Substitutions in a minibinder against a Bacillales HAD family hydrolase

The target was a HAD family hydrolase from Bacillales.

Target sequence: MIKTAIFDFDGTIVESAQLVFDLFNSFADKYKYTRMPQDQSDYIRTITFKERFKKFNVPLVKIPMLTIDIVKKYKEAIPYLEPVEDIQSVLQTLKESGFKLILLSANSKENIEQFLQLNQMEYFDEILTSHRFFGRHLTLNNYIKKEKVARENVIFIGDEHRDIIACRKSNIKIISVTWGYDFEELLSQANPDFIVSKPVEIIDAIQEANR

Starting binder sequence: GLKELMRKAILDAKETGDYKESLEEVVEEIKKEVREKYPNASEKDIEEFLKDMTIYLSILLNFIGMAGLDEKEIEEVVKDLYKEIKELAKAEFG

Here is the predicted structure of the unmutated complex.
Amino acid sequence: MIKTAIFDFDGTIVESAQLVFDLFNSFADKYKYTRMPQDQSDYIRTITFKERFKKFNVPLVKIPMLTIDIVKKYKEAIPYLEPVEDIQSVLQTLKESGFKLILLSANSKENIEQFLQLNQMEYFDEILTSHRFFGRHLTLNNYIKKEKVARENVIFIGDEHRDIIACRKSNIKIISVTWGYDFEELLSQANPDFIVSKPVEIIDAIQEANR
Amino acid sequence: GLKELMRKAILDAKETGDYKESLEEVVEEIKKEVREKYPNASEKDIEEFLKDMTIYLSILLNFIGMAGLDEKEIEEVVKDLYKEIKELAKAEFG
């Protein structure tokens, strides 16, 4: 029975898709890649990261420094970011139902904690970050081994195609949300266990997975 | 050599997502090459650089594990990564 829910942060908990888009473009001169035009934003959200980086000539070896720059600049915007509508009630319902709630994110722990504190969203039992030492897949696996949780008792909730890939490698079920960065057209290509369009449907998906 | 260890780490990231051991091997080889090429670099500065390289490589390998690169793309990344690491070391110790 699923009793552990692991959430991505950006795009799932936080309405940060436009911020991340703007930050990516703000570093285009520094790393010598092509800015993504705003009028192509919807199309870009239907193609994979590999396709995006090829289209805009982003050098793969520059991605780590770009990521570090984006995370540092992100901090300045935290007071102006909003939680996803209705996500707080979902987290509260799961917590009251006895779920262990985990955040897993490429964002820094400092940024995540600041946002949660400012928005009074202290529902999470642990915050795991993957940007420093290990990827999302390895971080998930290390957590599961350390806590001795059966993989069938864990579900991930995320907004990106790459979340589905990581969960597949970790043999963990995923609920893909359509309100974040990647659009449903892209998400569906990776065959997630569930696709939901409203936060309350996360609860419905978990109930379905537990039948 | 360093390119072969990089290739191993990239393949581990792609195929299993379990690249901790191969990442450590890459970082250790970088340490050896930096000591050889920049004999005047202090051990403190080398340790700081290797911490930064570990973070850099972790982010890159995580992306690679999700990107679905084919063999040709992997060889391009190995070549570019080798060049990038040498440039980063030159900027730090050169």

All structures and outcomes here came from computational prediction, not from measurement.

The first mutant was A13V/F63Y. The backbone of binder A13 had hydrogen-bonded to target K169, and binder F63, in helix 3, had rested against target F49, F53 and I63. After A13V/F63Y, the binder was predicted to bind about as before, so the starting design remained the parent sequence. V13 made no lasting contact, while Y63 kept the old partners and added target L60. Tyrosine probably preserved enough of the aromatic packing.

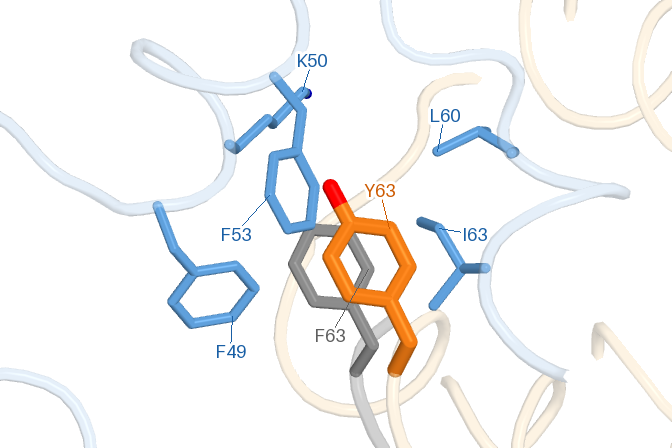
F63Y beside target F49, F53, L60 and I63, with the old side chain gray, the new one orange and target residues blue. Each close-up shows one of several predicted models, with close polar atoms joined by dashes; the text counts only contacts that most of the models share.

M66W/L69W replaced a helix 3 methionine that lay against target R162 and a loop leucine that touched target K50 and L60. Under these substitutions, predicted affinity held steady, and neither was kept. Both tryptophans retained those partners, and W66 also reached target F49. Contacts lost elsewhere may have offset the extra packing.

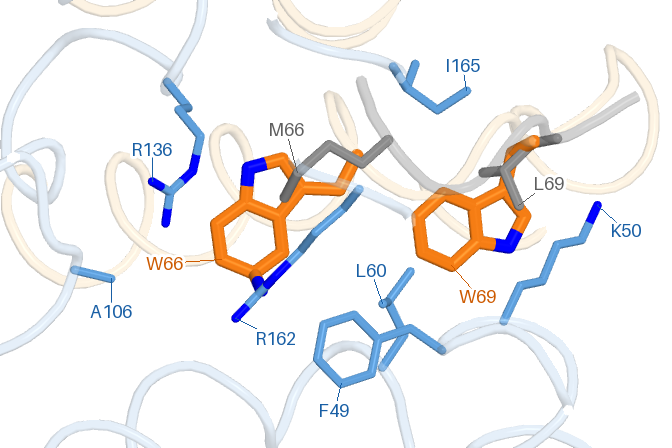
M66W and L69W with target F49, K50, L60 and R162.

G65E added a side chain in helix 3, where glycine had offered only a backbone hydrogen bond to target K169. For the modelled complex, this was an affinity-enhancing change, and it entered the parent sequence. E65 kept the backbone bond, formed a salt bridge with target K169 and hydrogen-bonded to target H137. A carboxylate suits lysine and histidine neighbors, and this apparently outweighed the loss of backbone bonds from binder A13, K14 and T16.

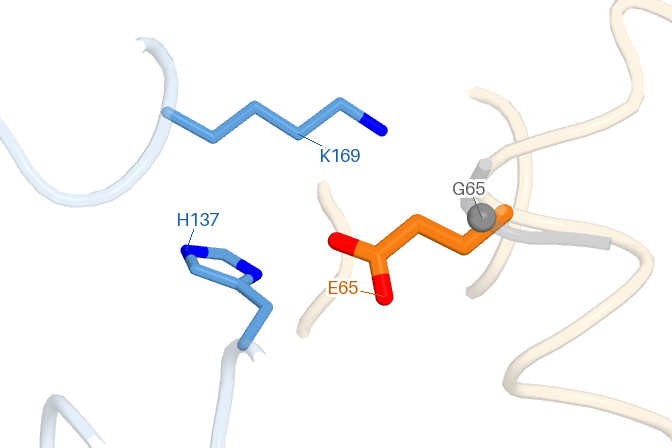
G65E with target H137 and K169.

K51Q/L69Y changed a helix 3 lysine that leaned on target R132 and the loop leucine next to target L60. What it produced was essentially unaltered predicted binding, and the parent sequence stood. Q51 had no persistent partner, Y69 touched target K50 and L60, and binder E65 lost its salt bridge. As with tryptophan, a ring at position 69 brought no evident benefit.

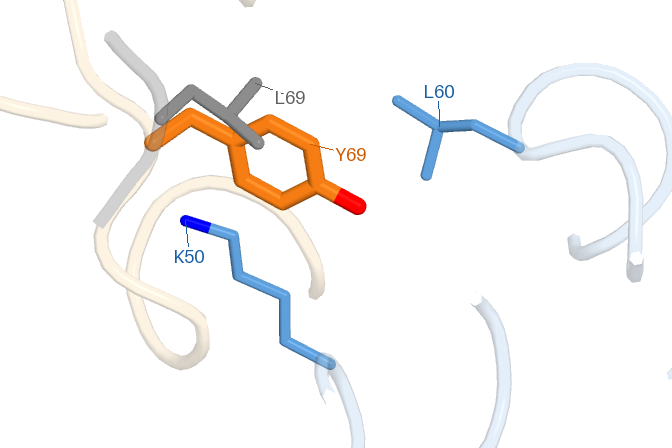
L69Y with target K50 and L60.

Y19F/A67L altered a loop tyrosine that hydrogen-bonded to the backbone of target G135 and a helix 3 alanine that only grazed target K50. After these substitutions, the binder was expected to bind more tightly, and both joined G65E in the parent sequence. F19 settled against target F133 and F134, with a main-chain hydrogen bond to F133, and neighboring binder G17 and D18 engaged the same target loop. L67 reached target K50 and L60. Better nonpolar packing at either site could explain the gain.

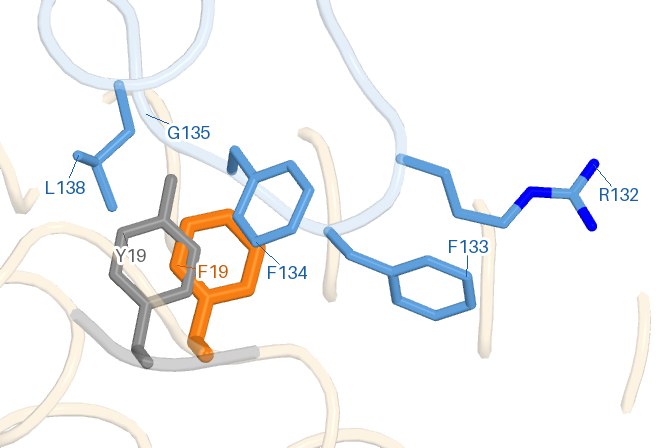
Y19F with target F133, F134 and G135.

K20D/V77I replaced a helix 2 lysine resting on target F133 and a helix 4 valine just within reach of target L60 and V61. Under this pair, computed affinity went down, and the mutant was dropped. D20 formed a salt bridge with target R132 and I77 met target L60, but binder residues 17 to 19 lost several of their recent contacts. The new charge pair may have come at the expense of the loop's fit.

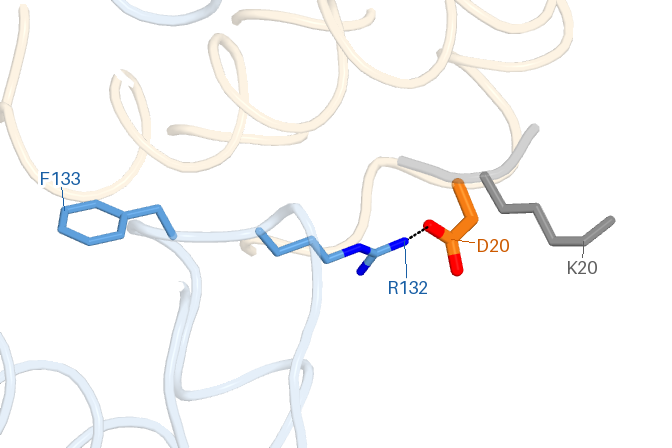
K20D with target R132 and F133.

F19Y/I59F restored the loop tyrosine where phenylalanine had contacted target F133 and F134, and enlarged a helix 3 isoleucine seated on target P64, T67 and I68. For the complex, this variant was predicted to reduce affinity and was not retained. Y19 only brushed target F133, while F59 gave up target I68 and gained I63 and H131. The returning hydroxyl, the bulkier residue at 59, or both could have been responsible.

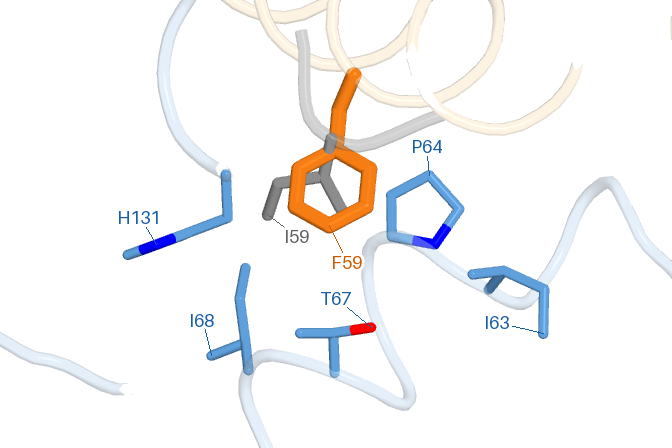
I59F with target I63, P64, T67, I68 and H131.

E73D/L81E changed helix 4, where binder E73 had formed salt bridges with target K50 and K54, and binder L81 had touched target V61. What this produced in the model was much weaker binding, so the parent sequence stayed. D73 bridged only to K50, and E81 still lay against V61. The shorter acid probably could not span both lysines, and a charge beside nonpolar valine may have added a desolvation cost.

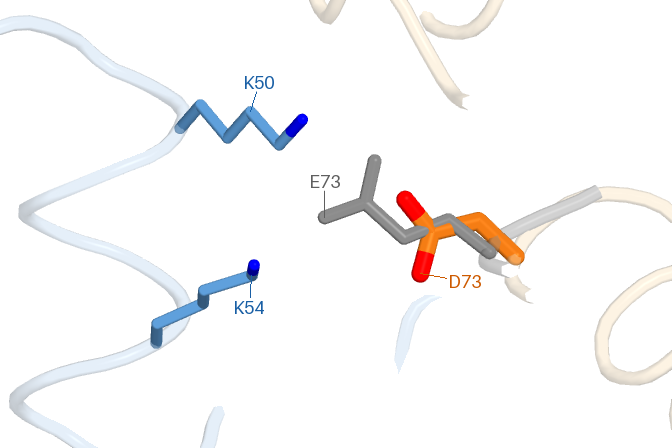
E73D with target K50 and K54.

F63Y was then tried alone, at the binder ring that contacted target F49, F53 and I63. After this substitution, the binder was predicted to bind much as before, and phenylalanine stayed. Y63 held target F53 and I63, while binder L67 picked up target F49 and F53. In agreement with the first mutant, the hydroxyl seemed tolerated without being useful.

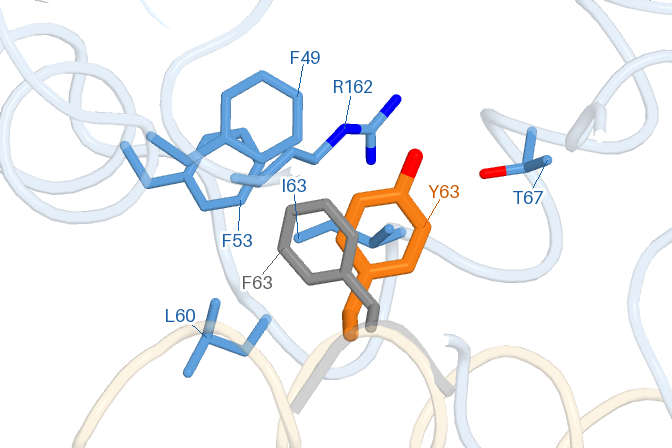
F63Y with target F49, F53, L60 and I63.

E73Q removed the charge from the binder glutamate that paired with target K50 and K54. Under E73Q, predicted affinity fell, and the glutamate was retained. Q73 hydrogen-bonded to K50, but both salt bridges were gone. Because glutamine is nearly the same size as glutamate, this single substitution pointed to the negative charge as what suited these lysines.

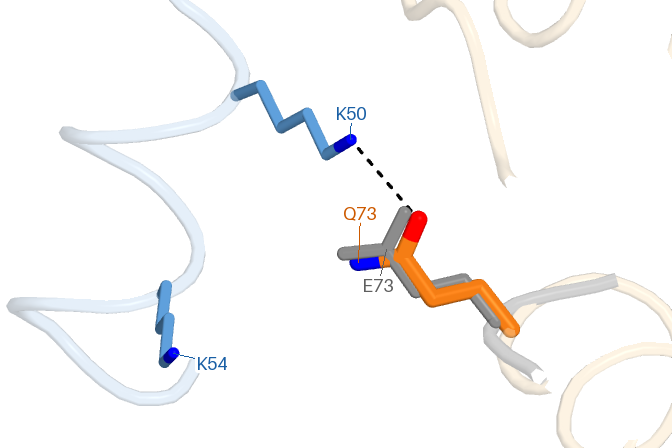
E73Q with target K50 and K54.

E65A/E84Q neutralized two binder acids. E65 had engaged target G135, H137 and K169, while E84, in helix 4, had touched target V61 and formed a salt bridge with target K62. For the modelled complex, this was a strongly affinity-reducing change, and it was discarded. A65 kept only its backbone bond to K169, and Q84 stayed on V61 with a hydrogen bond to K62. Losing both charge pairs was the likely cause, though their shares could not be separated.

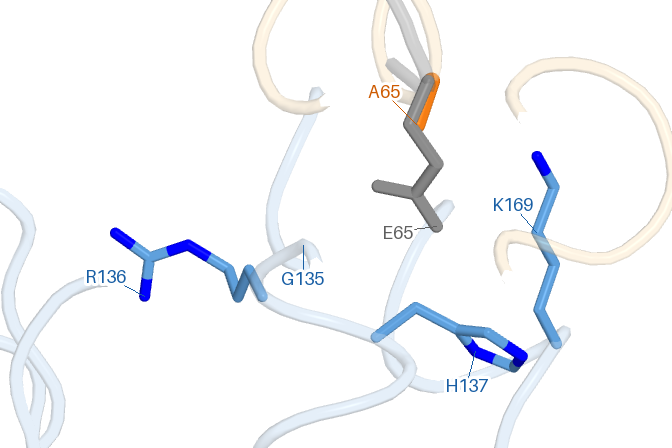
E65A with target G135, H137 and K169.

E73D/D80F shortened the binder acid facing target K50 and K54 and replaced a helix 4 aspartate lying against target V61. What it produced was far weaker predicted binding, and neither substitution was carried on. D73 scarcely reached K50, and F80 found no partner beyond V61. This again suggested that aspartate was too short at 73, although it was never tested alone.

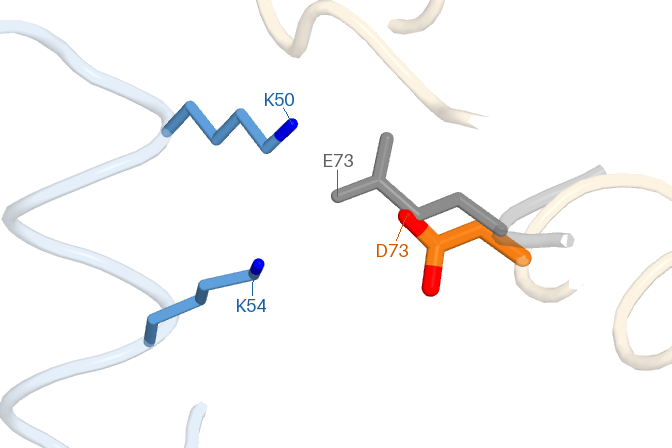
E73D with target K50 and K54.

E65L put a nonpolar side chain in place of the binder glutamate bonded to target H137 and K169. After E65L, the binder was expected to bind more loosely, so E65 remained. Leucine made only glancing contact with target G135 and K169, and binder G17 and F19 lost their main-chain bonds to the target. Taken with G65E, this implied that the position needed polar bonding and that bulk alone would not do.

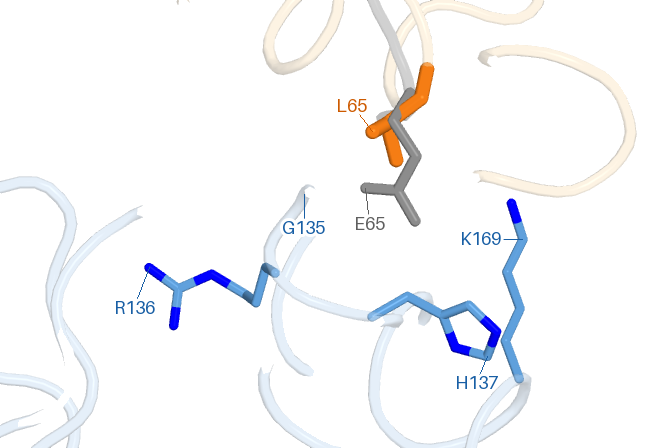
E65L with target G135, H137 and K169.

I59V/L81Q trimmed the binder isoleucine on target P64, T67 and I68 and put an amide in place of the leucine on target V61. Under these substitutions, computed affinity dropped sharply, and the mutant was set aside. V59 no longer reached I68, Q81 remained beside V61, and binder E73 lost its bridge to target K54. Both substitutions reduced nonpolar surface at the interface, a plausible reason for the loss.

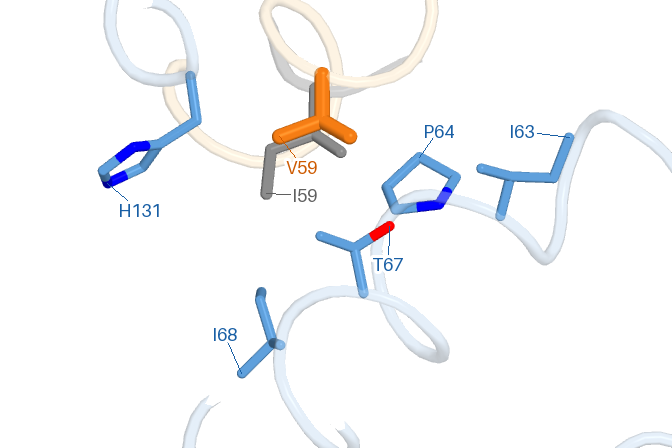
I59V with target P64, T67 and I68.

F19R/S58E replaced the loop phenylalanine on target F133 and F134 and a helix 3 serine that hydrogen-bonded to the backbone of target H131 and R132. For the binder in complex with the target, this was predicted to be an affinity-reducing change, and it was not adopted. R19 still touched F134 and bonded to the F133 backbone, while E58 merely lay against R132. A carboxylate cannot donate hydrogen bonds as serine does, which may have mattered, as may the loss of the ring at 19.

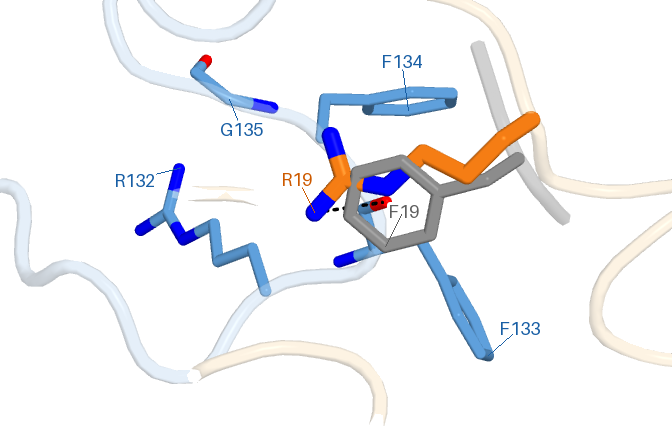
F19R with target R132, F133, F134 and G135.

I59V/E65L combined two earlier substitutions, at the binder isoleucine on target P64, T67 and I68 and the glutamate on target H137 and K169. What the combination produced was much weaker modelled binding, leaving the parent sequence unchanged. V59 touched target P64 and R132, and L65 touched only target H137. The loss was larger than with E65L alone, suggesting that valine at 59 carried its own cost.

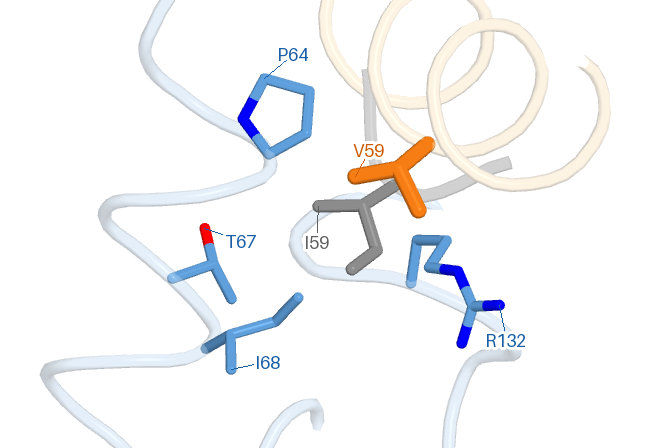
I59V with target P64, T67, I68 and R132.

N62Q/E73A lengthened a helix 3 asparagine bonded to the backbone of target H131 and removed the acid paired with target K50 and K54. After these substitutions, the binder was predicted to bind far more loosely, and they were rejected. The binder shifted on the target, with Q62 bonding to the backbone of target H131 and F133 and A73 making no stable contact. The missing salt bridges probably contributed, in line with the other substitutions at 73.

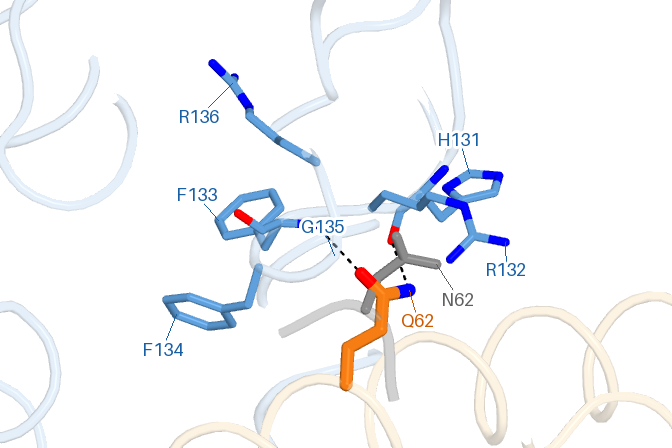
N62Q with target H131, R132 and F133.

F63L/M66F moved an aromatic ring along helix 3, where binder F63 had contacted target F49, F53 and I63 and binder M66 had contacted target R162. Under this pair, predicted affinity went up, and the mutant became the parent sequence. The binder settled into a shifted position, with L63 against target L60, I63 and F134, and F66 against target F49, F134 and R162. Together they may have fitted this largely nonpolar patch better, though neither was tested alone. Binder residues 17 to 19 lost their hold on the target loop, as in many weaker mutants, so those contacts were evidently dispensable in this arrangement.

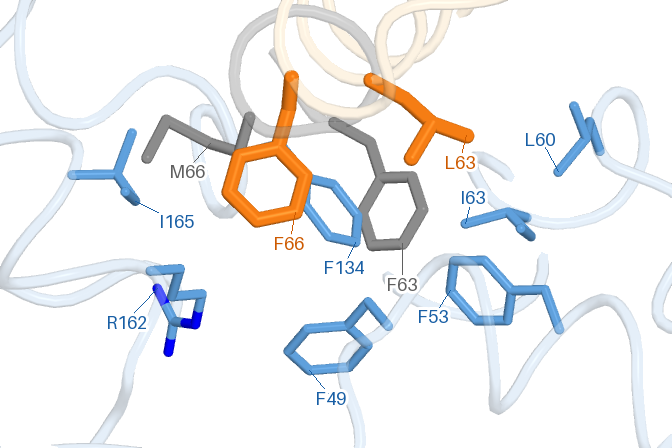
F63L and M66F with target F49, L60, I63, F134 and R162.

The best design overall was Y19F/F63L/G65E/M66F/A67L. It had a confidently modelled interface and was predicted to bind far better than the starting design.

Final binder sequence: GLKELMRKAILDAKETGDFKESLEEVVEEIKKEVREKYPNASEKDIEEFLKDMTIYLSILLNLIEFLGLDEKEIEEVVKDLYKEIKELAKAEFG

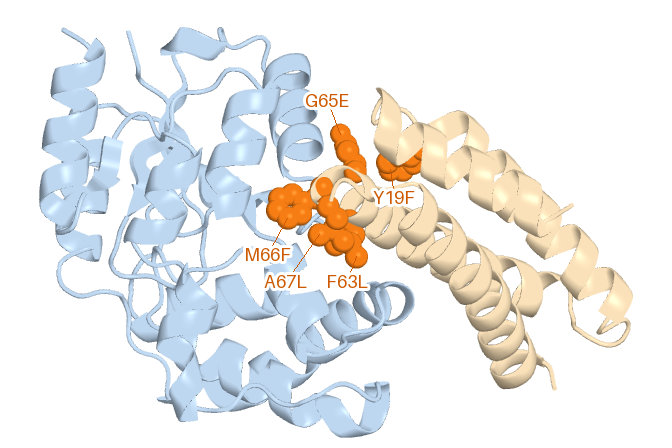
The whole final complex, with the target pale blue, the binder pale orange and the side chains that differ from the start as orange spheres.

Against this target, the predictions favored a nonpolar face on binder helix 3. Binder I55, Y56, I59 and L60 covered target V61, P64, M65 and H131, with isoleucine the best supported choice at 59. Leucines at 63 and 67 and phenylalanine at 66 covered the patch around target F49, L60, I63 and F134, although each arrived as half of a pair. Binder F19 also came in with an improvement, but made no steady contact in the final complex.

Around that face, the predictions favored glutamates that could reach target lysines: binder E65 for K169, E73 for K50 and, less certainly, E84 for K62. They argued against removing the charge at 65 or 73 and, on the evidence of paired substitutions, against aspartate at 73, valine or phenylalanine at 59, and polar residues at 81. Tyrosine at 63 and large rings at 69 brought no predicted gain, so matching shape and charge appeared to matter more than adding bulk.